Minibinder design against a bacterial phosphoesterase

Target sequence: MRIGIVSDTHNNLENCRQIVDLFNEARVESVIHTGDITQSKTIDVFSELQMPMVGVFGNNDVERESLNVAMDRHGFSFIDPPLTLEWFSRRLVVVHDPLQLQELDTAEYDVVIHGHTHRQIIEYRGEKLTFNPGECAGIMKGFNAIGILDLNDLSPQILTF

Starting binder sequence: MFNFKDVDYFRIYQYSPNVVYIEFFTKDGEIERVRVELDADSPEEFDEKVAELIRELRRRFRR

Backbone model:
């Protein structure tokens, strides 16, 4: 099972269209968004994904009513962190701010995914992965990034743009 | 000096278009940072070289 991971899009619609193309071309089975979306127009762009998307709200996702209306319209489900998943026999936890991990027993999870820092993190403790692909806000061209994670062996692939 | 036998975890992140840092964290709380320049002619080649580096580090520190 290969999954797509995207973080901190901050309503950059041009980047979001490219993210959609990249995930659709890669044929990932699901997409996780780690938050800081931040507007319903971004959700409308993500409606062109050919696979489901789930995620968590970030600290800048304050327009909750409009975000939830857009998500309901397109069948997406975002919650306040943490989001826990069990896919392909892997236990995943998704937060936005890595400080939110302080309230969790992260040893229970095979994969920890976060955003917020706008910094790429690929961290292994034994076989356990902590992952942030980096941001897609467009702060610096060529440093936007998404992740593709193979849940079979927990190997990540970074795609920069 | 860093002792690879005592690595607790490692972290990789991109610093610039052709440079990654690898941080090794020891079980006694010491950190060694290594700068690696990856000779790549495109972003796609860079991303592939990063993936190869990750596979090598995982194989070496799998314990």
């Amino acid at each position: 099972m290969r999954i797509g991971i995207v973080s901190d899009t901050h309503n950059n619609l041009e980047n979001c269209r490219q993210i959609v193309d990249l995930f659709n071309e890669a044929r990932v089975e699901s997409v996780i968004h780690t938050g800081d979306i931040t507007q319903s127009k971004t959700i409308d762009v993500f409606s062109e994904l050919q696979m489901p998307m789930v995620g968590v709200f970030g600290n800048n996702d304050v327009e909750r009513e409009s975000l939830n209306v857009a998500m309901d319209r397109h069948g997406f489900s975002f919650i306040d962190p943490p989001l826990t998943l069990e896919w392909f026999s892997r236990r995943l936890v998704v937060v936005h701010d890595p400080l939110q991990l302080q309230e969790l027993d992260t040893a229970e999870y095979d994969v920890v995914i976060h955003g917020h820092t706008h910094r790429q993190i690929i961290e292994y403790r034994g076989e356990k992965l902590t992952f942030n692909p980096g941001e897609c806000a467009g702060i610096m061209k060529g440093f936007n990034a998404i992740g593709i994670l193979d849940l079979n062996d927990l190997s990540p692939q970074i795609l920069t743009f | 000096m860093f002792n690879f036998k005592d690595v607790d975890y490692f972290r990789i992140y991109q610093y610039s278009p052709n440079v990654v840092y690898i941080e090794f964290f020891t079980k006694d709380g010491e950190i060694e940072r290594v700068r690696v320049e990856l000779d790549a002619d495109s972003p796609e080649e860079f991303d592939e070289k990063v993936a190869e580096l990750i596979r090598e580090l995982r194989r070496r520190f799998r314990r």

All structures and binding effects described here are computed rather than measured, so however plausible, they remain predictions.

1. After Y9G, the binder is predicted to have about the same affinity as the starting design. Tyr9, on the binder's first strand, rests against target Glu123 and Arg125, whereas glycine only grazes target Tyr124 and Arg125. Binder Phe25 picks up the packing against Glu123 and Arg125, which may compensate for the missing ring. The starting sequence remains the working design.

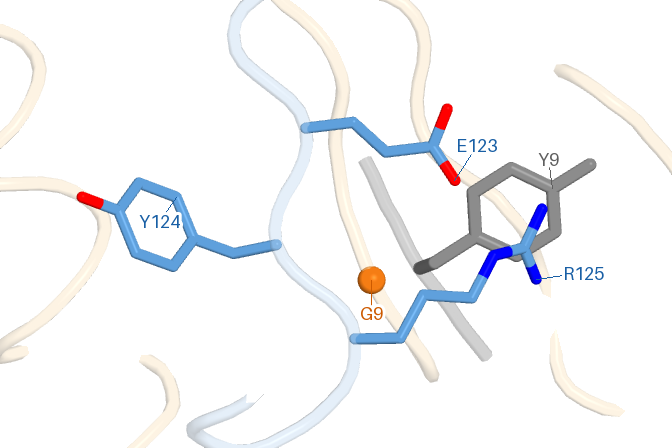
Y9G beside target Glu123, Tyr124 and Arg125, with the old side chain in gray, the new one in orange and target residues in blue. In every panel, a dashed line is a polar contact in that particular model; the text follows the consensus of the predictions, so the two can differ.

2. P43M leaves the predicted binding about as good as before. In the binder's first helix, Pro43 brushes target Thr160, while the longer methionine reaches target Phe161. This hydrophobic contact at the very end of the target chain seems to add little, and the mutation is not kept.

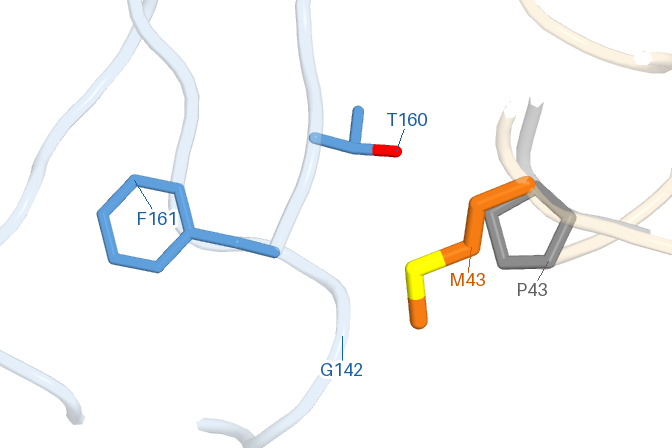
P43M with target Gly142, Thr160 and Phe161.

3. F10K comes out as a large loss for predicted binding. Binder Phe10 pairs with target Tyr124 through a backbone hydrogen bond and also packs against it. With lysine, the binder cannot be placed reliably on the target. Lysine could form the same backbone bond, so the likely problem is the exchange of an aromatic surface for a flexible, charged chain. Phe10 stays.

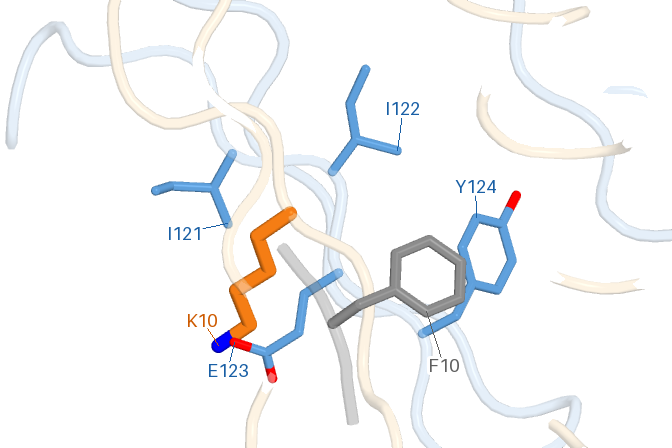
F10K laid onto the earlier design's pose, with target Ile121, Ile122, Glu123 and Tyr124.

4. If the binder takes on I12M, its engagement with the target is expected to improve. Both isoleucine and methionine at this first-strand position make a backbone hydrogen bond with the backbone of target Ile122, so the contacts do not explain the gain. The unbranched, flexible methionine may simply fit its surroundings more easily. I12M enters the working design.

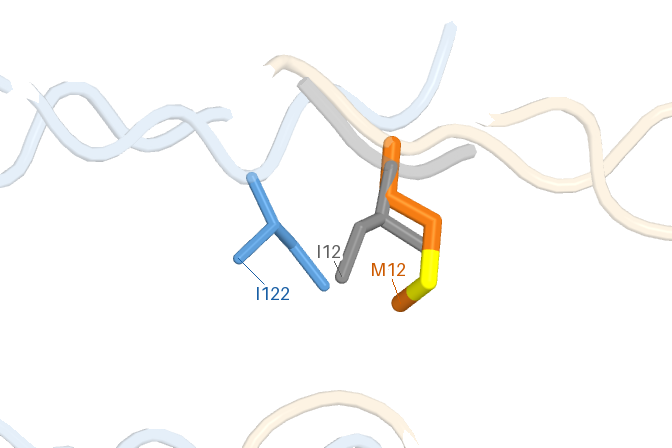
I12M next to target Ile122.

5. For P17E, the predicted consequence for complex formation is little or no difference. Pro17 sits in a binder loop and leans on target Phe143, which glutamate hardly reaches. Binder Ile54 meanwhile gains packing against target Tyr124, possibly offsetting that loss. The working design keeps Pro17.

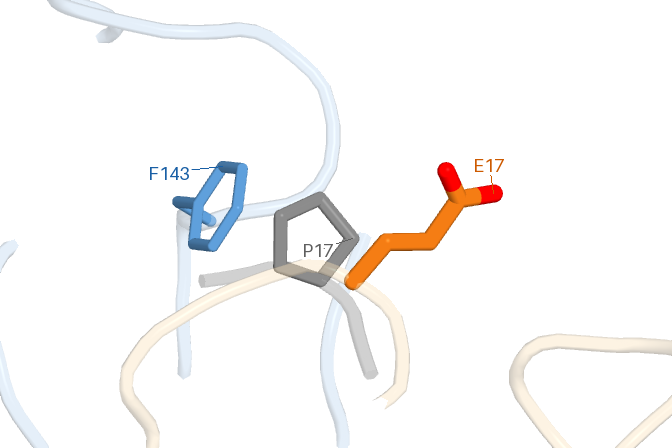
P17E near target Phe143.

6. After Q14P, the binder shows a predicted gain in affinity over the working design. Gln14, on the first strand, makes a backbone hydrogen bond to target Gln120 and contacts target Phe143. Proline instead packs against target Gln120 and Ile122. Its neighbors also engage: binder Tyr13 meets target Arg119 and Ile121, and binder Tyr15 meets Phe143. Proline restricts the backbone and may hold this stretch in a shape that suits the target. Q14P is carried forward.

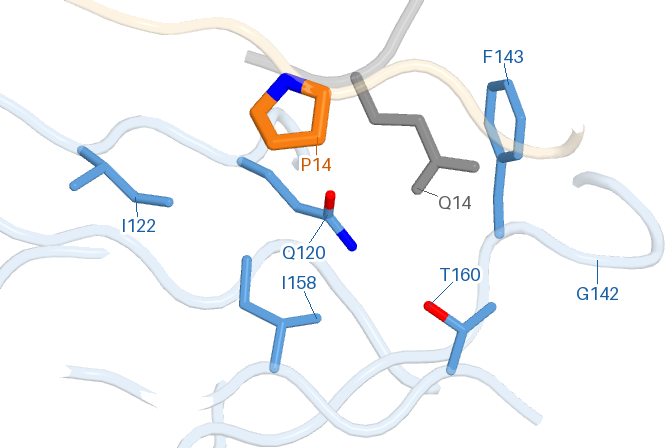
Q14P among target Gln120, Ile122, Gly142, Phe143, Ile158 and Thr160.

7. R11W leaves the design a far weaker binder in the prediction. Arg11, on the first strand, lies against target Ile121 and Glu123 and forms a salt bridge with the glutamate. The tryptophan variant has no dependable bound arrangement. Its rigid, neutral ring cannot replace the charge pairing and may also be too bulky here. Arg11 is retained.

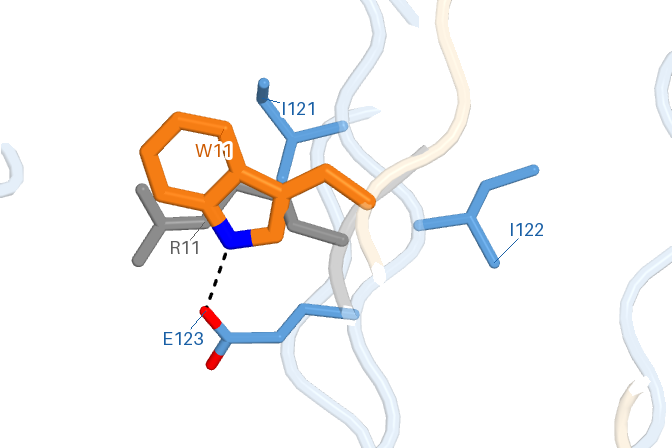
R11W with target Ile121, Ile122 and Glu123.

8. R62F amounts to a large loss for computed binding. Arg62, in the binder's C-terminal loop, packs against target Glu127 and forms a salt bridge with it. Phenylalanine contacts target Tyr124 and Gly126 instead. Packing is also lost between binder Tyr15 and target Phe143, and between binder Asp47 and target Thr160. The new aromatic contacts apparently cannot make up for these and the salt bridge, and the mutation is dropped.

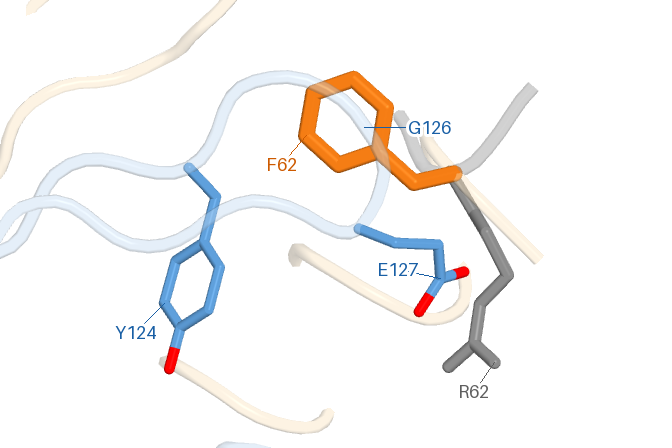
R62F beside target Tyr124, Gly126 and Glu127.

9. If the binder takes on R58W, its engagement is expected to be severely impaired. From the helix, Arg58 lies against target Tyr124, forms a salt bridge with Glu127 and hydrogen bonds to the backbone of Asp153 and Leu154. Tryptophan still touches Tyr124, Asp153 and Leu154 but makes none of those polar interactions, and binder Tyr15 and Ser16 lose contact with target Phe143. Filling the space seems insufficient, and Arg58 stays.

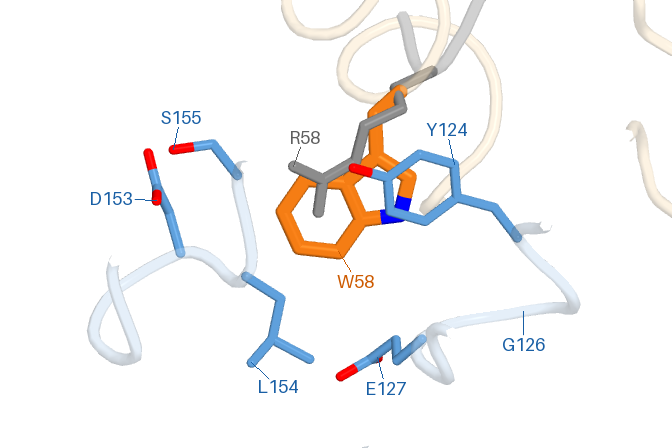
R58W among target Tyr124, Gly126, Glu127, Asp153, Leu154 and Ser155.

10. For Y15A, the predicted consequence for complex formation is a gain. Tyr15, on the first strand, rests on target Phe143, while alanine has no lasting contact with the target. Binder Ser16 also leaves Phe143, and binder Pro43 now packs against target Thr160. The contacts do not clearly explain the improvement, though removing the large ring may let the binder settle differently. Y15A joins the working design.

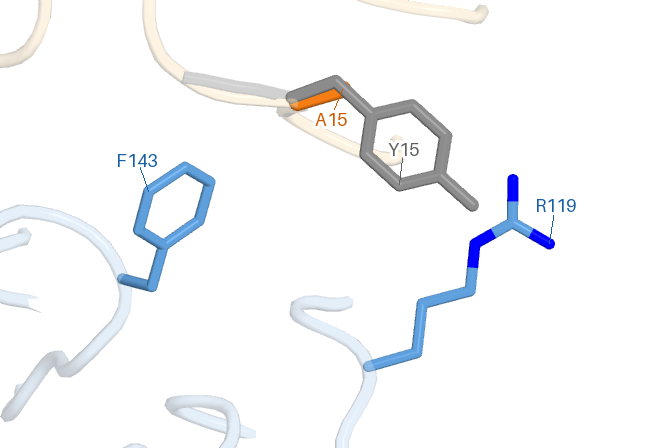
Y15A with target Arg119 and Phe143.

11. After R63Q, the predicted affinity is on a par with that of the working design. Neither arginine nor glutamine at the binder's last position keeps a contact with the target, which probably explains why removing the charge matters so little. The mutation is not adopted.

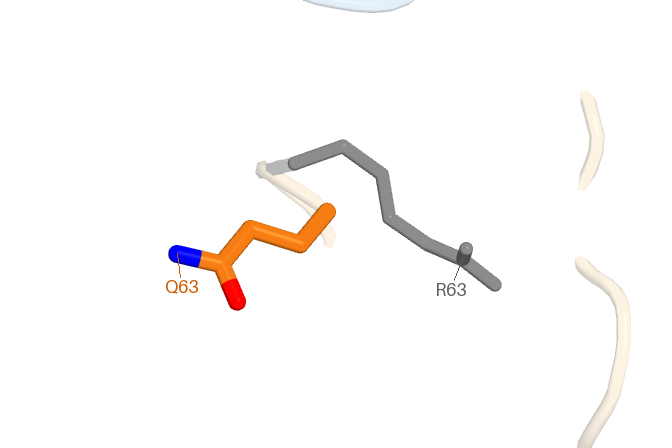
R63Q, with no target residue close enough to be drawn.

12. I54L leaves the design a weaker binder as modelled. Ile54, on the helix, packs against target Ile122 and Pro156, whereas leucine keeps only Ile122. Binder Tyr13 also loses target Arg119 and Ile121, although binder Pro17 gains target Phe143. The two side chains are equal in size and similarly hydrophobic, so the position of the branch appears to matter. Ile54 remains.

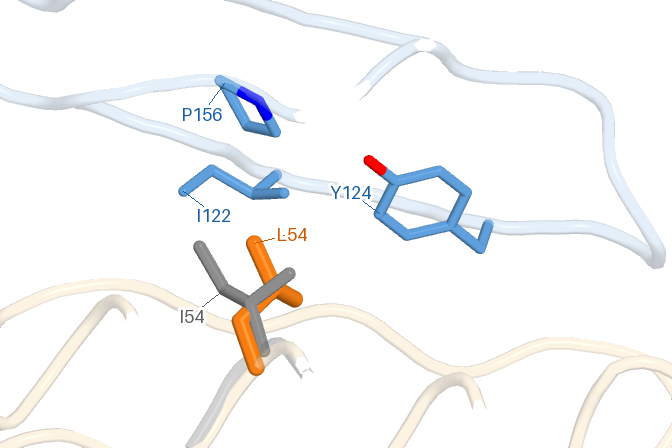
I54L near target Ile122, Tyr124 and Pro156.

13. V50S registers as a loss for predicted binding. Val50, on the helix, makes only glancing contact with target Ile122, and serine makes no stable contact. Binder Tyr13 comes away from target Arg119 and Ile121, and binder Ile54 from target Pro156. Valine may support the hydrophobic packing that positions helix and strand, a role poorly suited to a small polar residue. Val50 is kept.

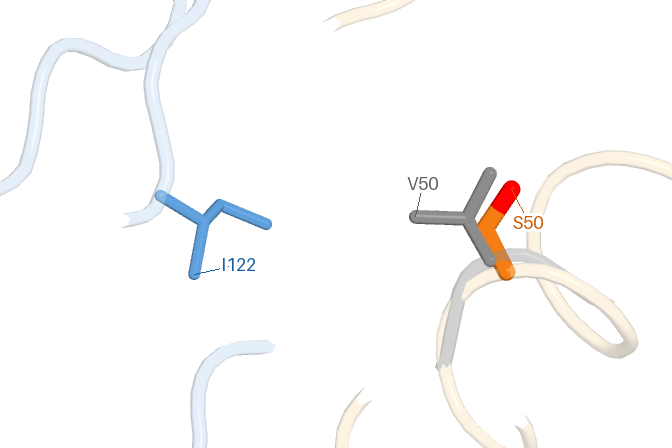
V50S next to target Ile122.

14. If the binder takes on R58I, its engagement is predicted to suffer greatly. In the working design, Arg58 contacts target Tyr124, pairs with Glu127 and hydrogen bonds to the backbone of Asp153. With the shorter, nonpolar isoleucine, no trustworthy placement of the binder emerges. Together with R58W, this suggests a need for arginine's reach, charge and hydrogen bonding. The working design is unchanged.

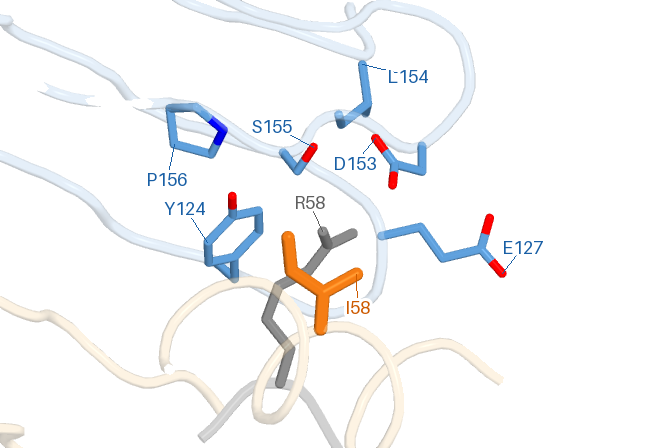
R58I among target Tyr124, Glu127, Asp153, Leu154, Ser155 and Pro156.

15. For Y13E, the computed consequence for complex formation is a loss. Tyr13, on the first strand, lies against target Arg119 and Ile121. Glutamate trades that packing for a salt bridge with Arg119. Binder Ile54 gains target Tyr124, while binder Pro43 loses target Thr160. The charge pair seems to be worth less here than the ring's broad surface, and Tyr13 stays.

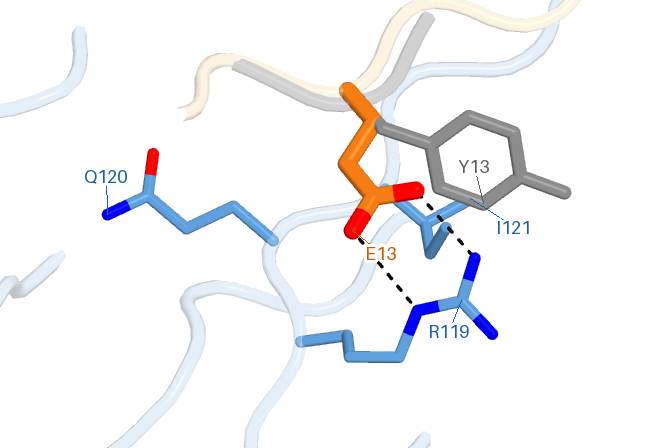
Y13E with target Arg119, Gln120 and Ile121.

16. After Y13V, the binder shows a large predicted loss in affinity relative to the working design. Valine gives up tyrosine's packing against target Arg119 and Ile121, only skimming Gln120 and Ile121. Binder Ile54 gains target Tyr124, but binder Pro43 and Asp47 lose packing against target Thr160, and Asp47 also against Leu159. Valine offers neither the ring's reach nor glutamate's salt bridge, which may explain the steeper drop. The mutation is not kept.

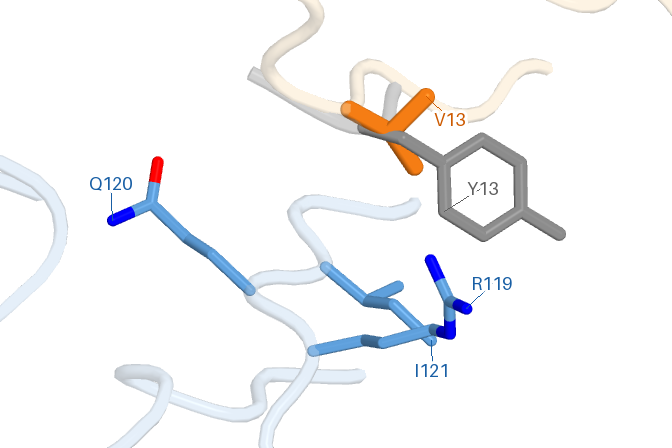
Y13V with target Arg119, Gln120 and Ile121.

The best design overall carries I12M, Q14P and Y15A. It is predicted to bind far better than the starting design, and its interface is modelled with confidence.

Final binder sequence: MFNFKDVDYFRMYPASPNVVYIEFFTKDGEIERVRVELDADSPEEFDEKVAELIRELRRRFRR

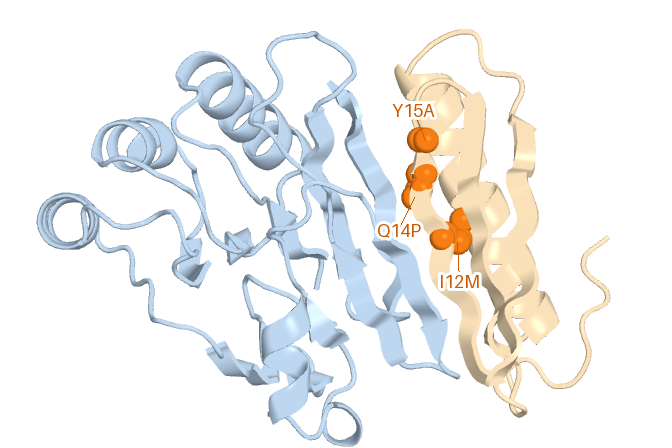
The whole final complex, with the target in pale blue, the binder in pale orange and the side chains that differ from the start as orange spheres.

The predictions favor a binder strand that pairs with the target's strand, through backbone hydrogen bonds from binder Phe10 and Met12 to target Tyr124 and Ile122. Along the binder strand, they favor an aromatic ring at 10, arginine at 11 for target Glu123, methionine over isoleucine at 12, tyrosine at 13 against target Arg119 and Ile121, proline at 14 and alanine over tyrosine at 15.

On the helix and the loop after it, they favor hydrophobic valine at 50, isoleucine at 54 against target Ile122 and Pro156, and arginines at 58 and 62 for target Glu127. Binder Asp8 pairs with target Arg125 and binder Asp47 hydrogen bonds to target Thr160, though no variant tests either. Binder positions 9, 17, 43 and 63 tolerate the mutation tried at each. The changes to avoid, as modelled, are replacing the salt-bridging arginines with hydrophobic residues, removing the rings at 10 and 13, making position 50 polar and moving the branch at 54.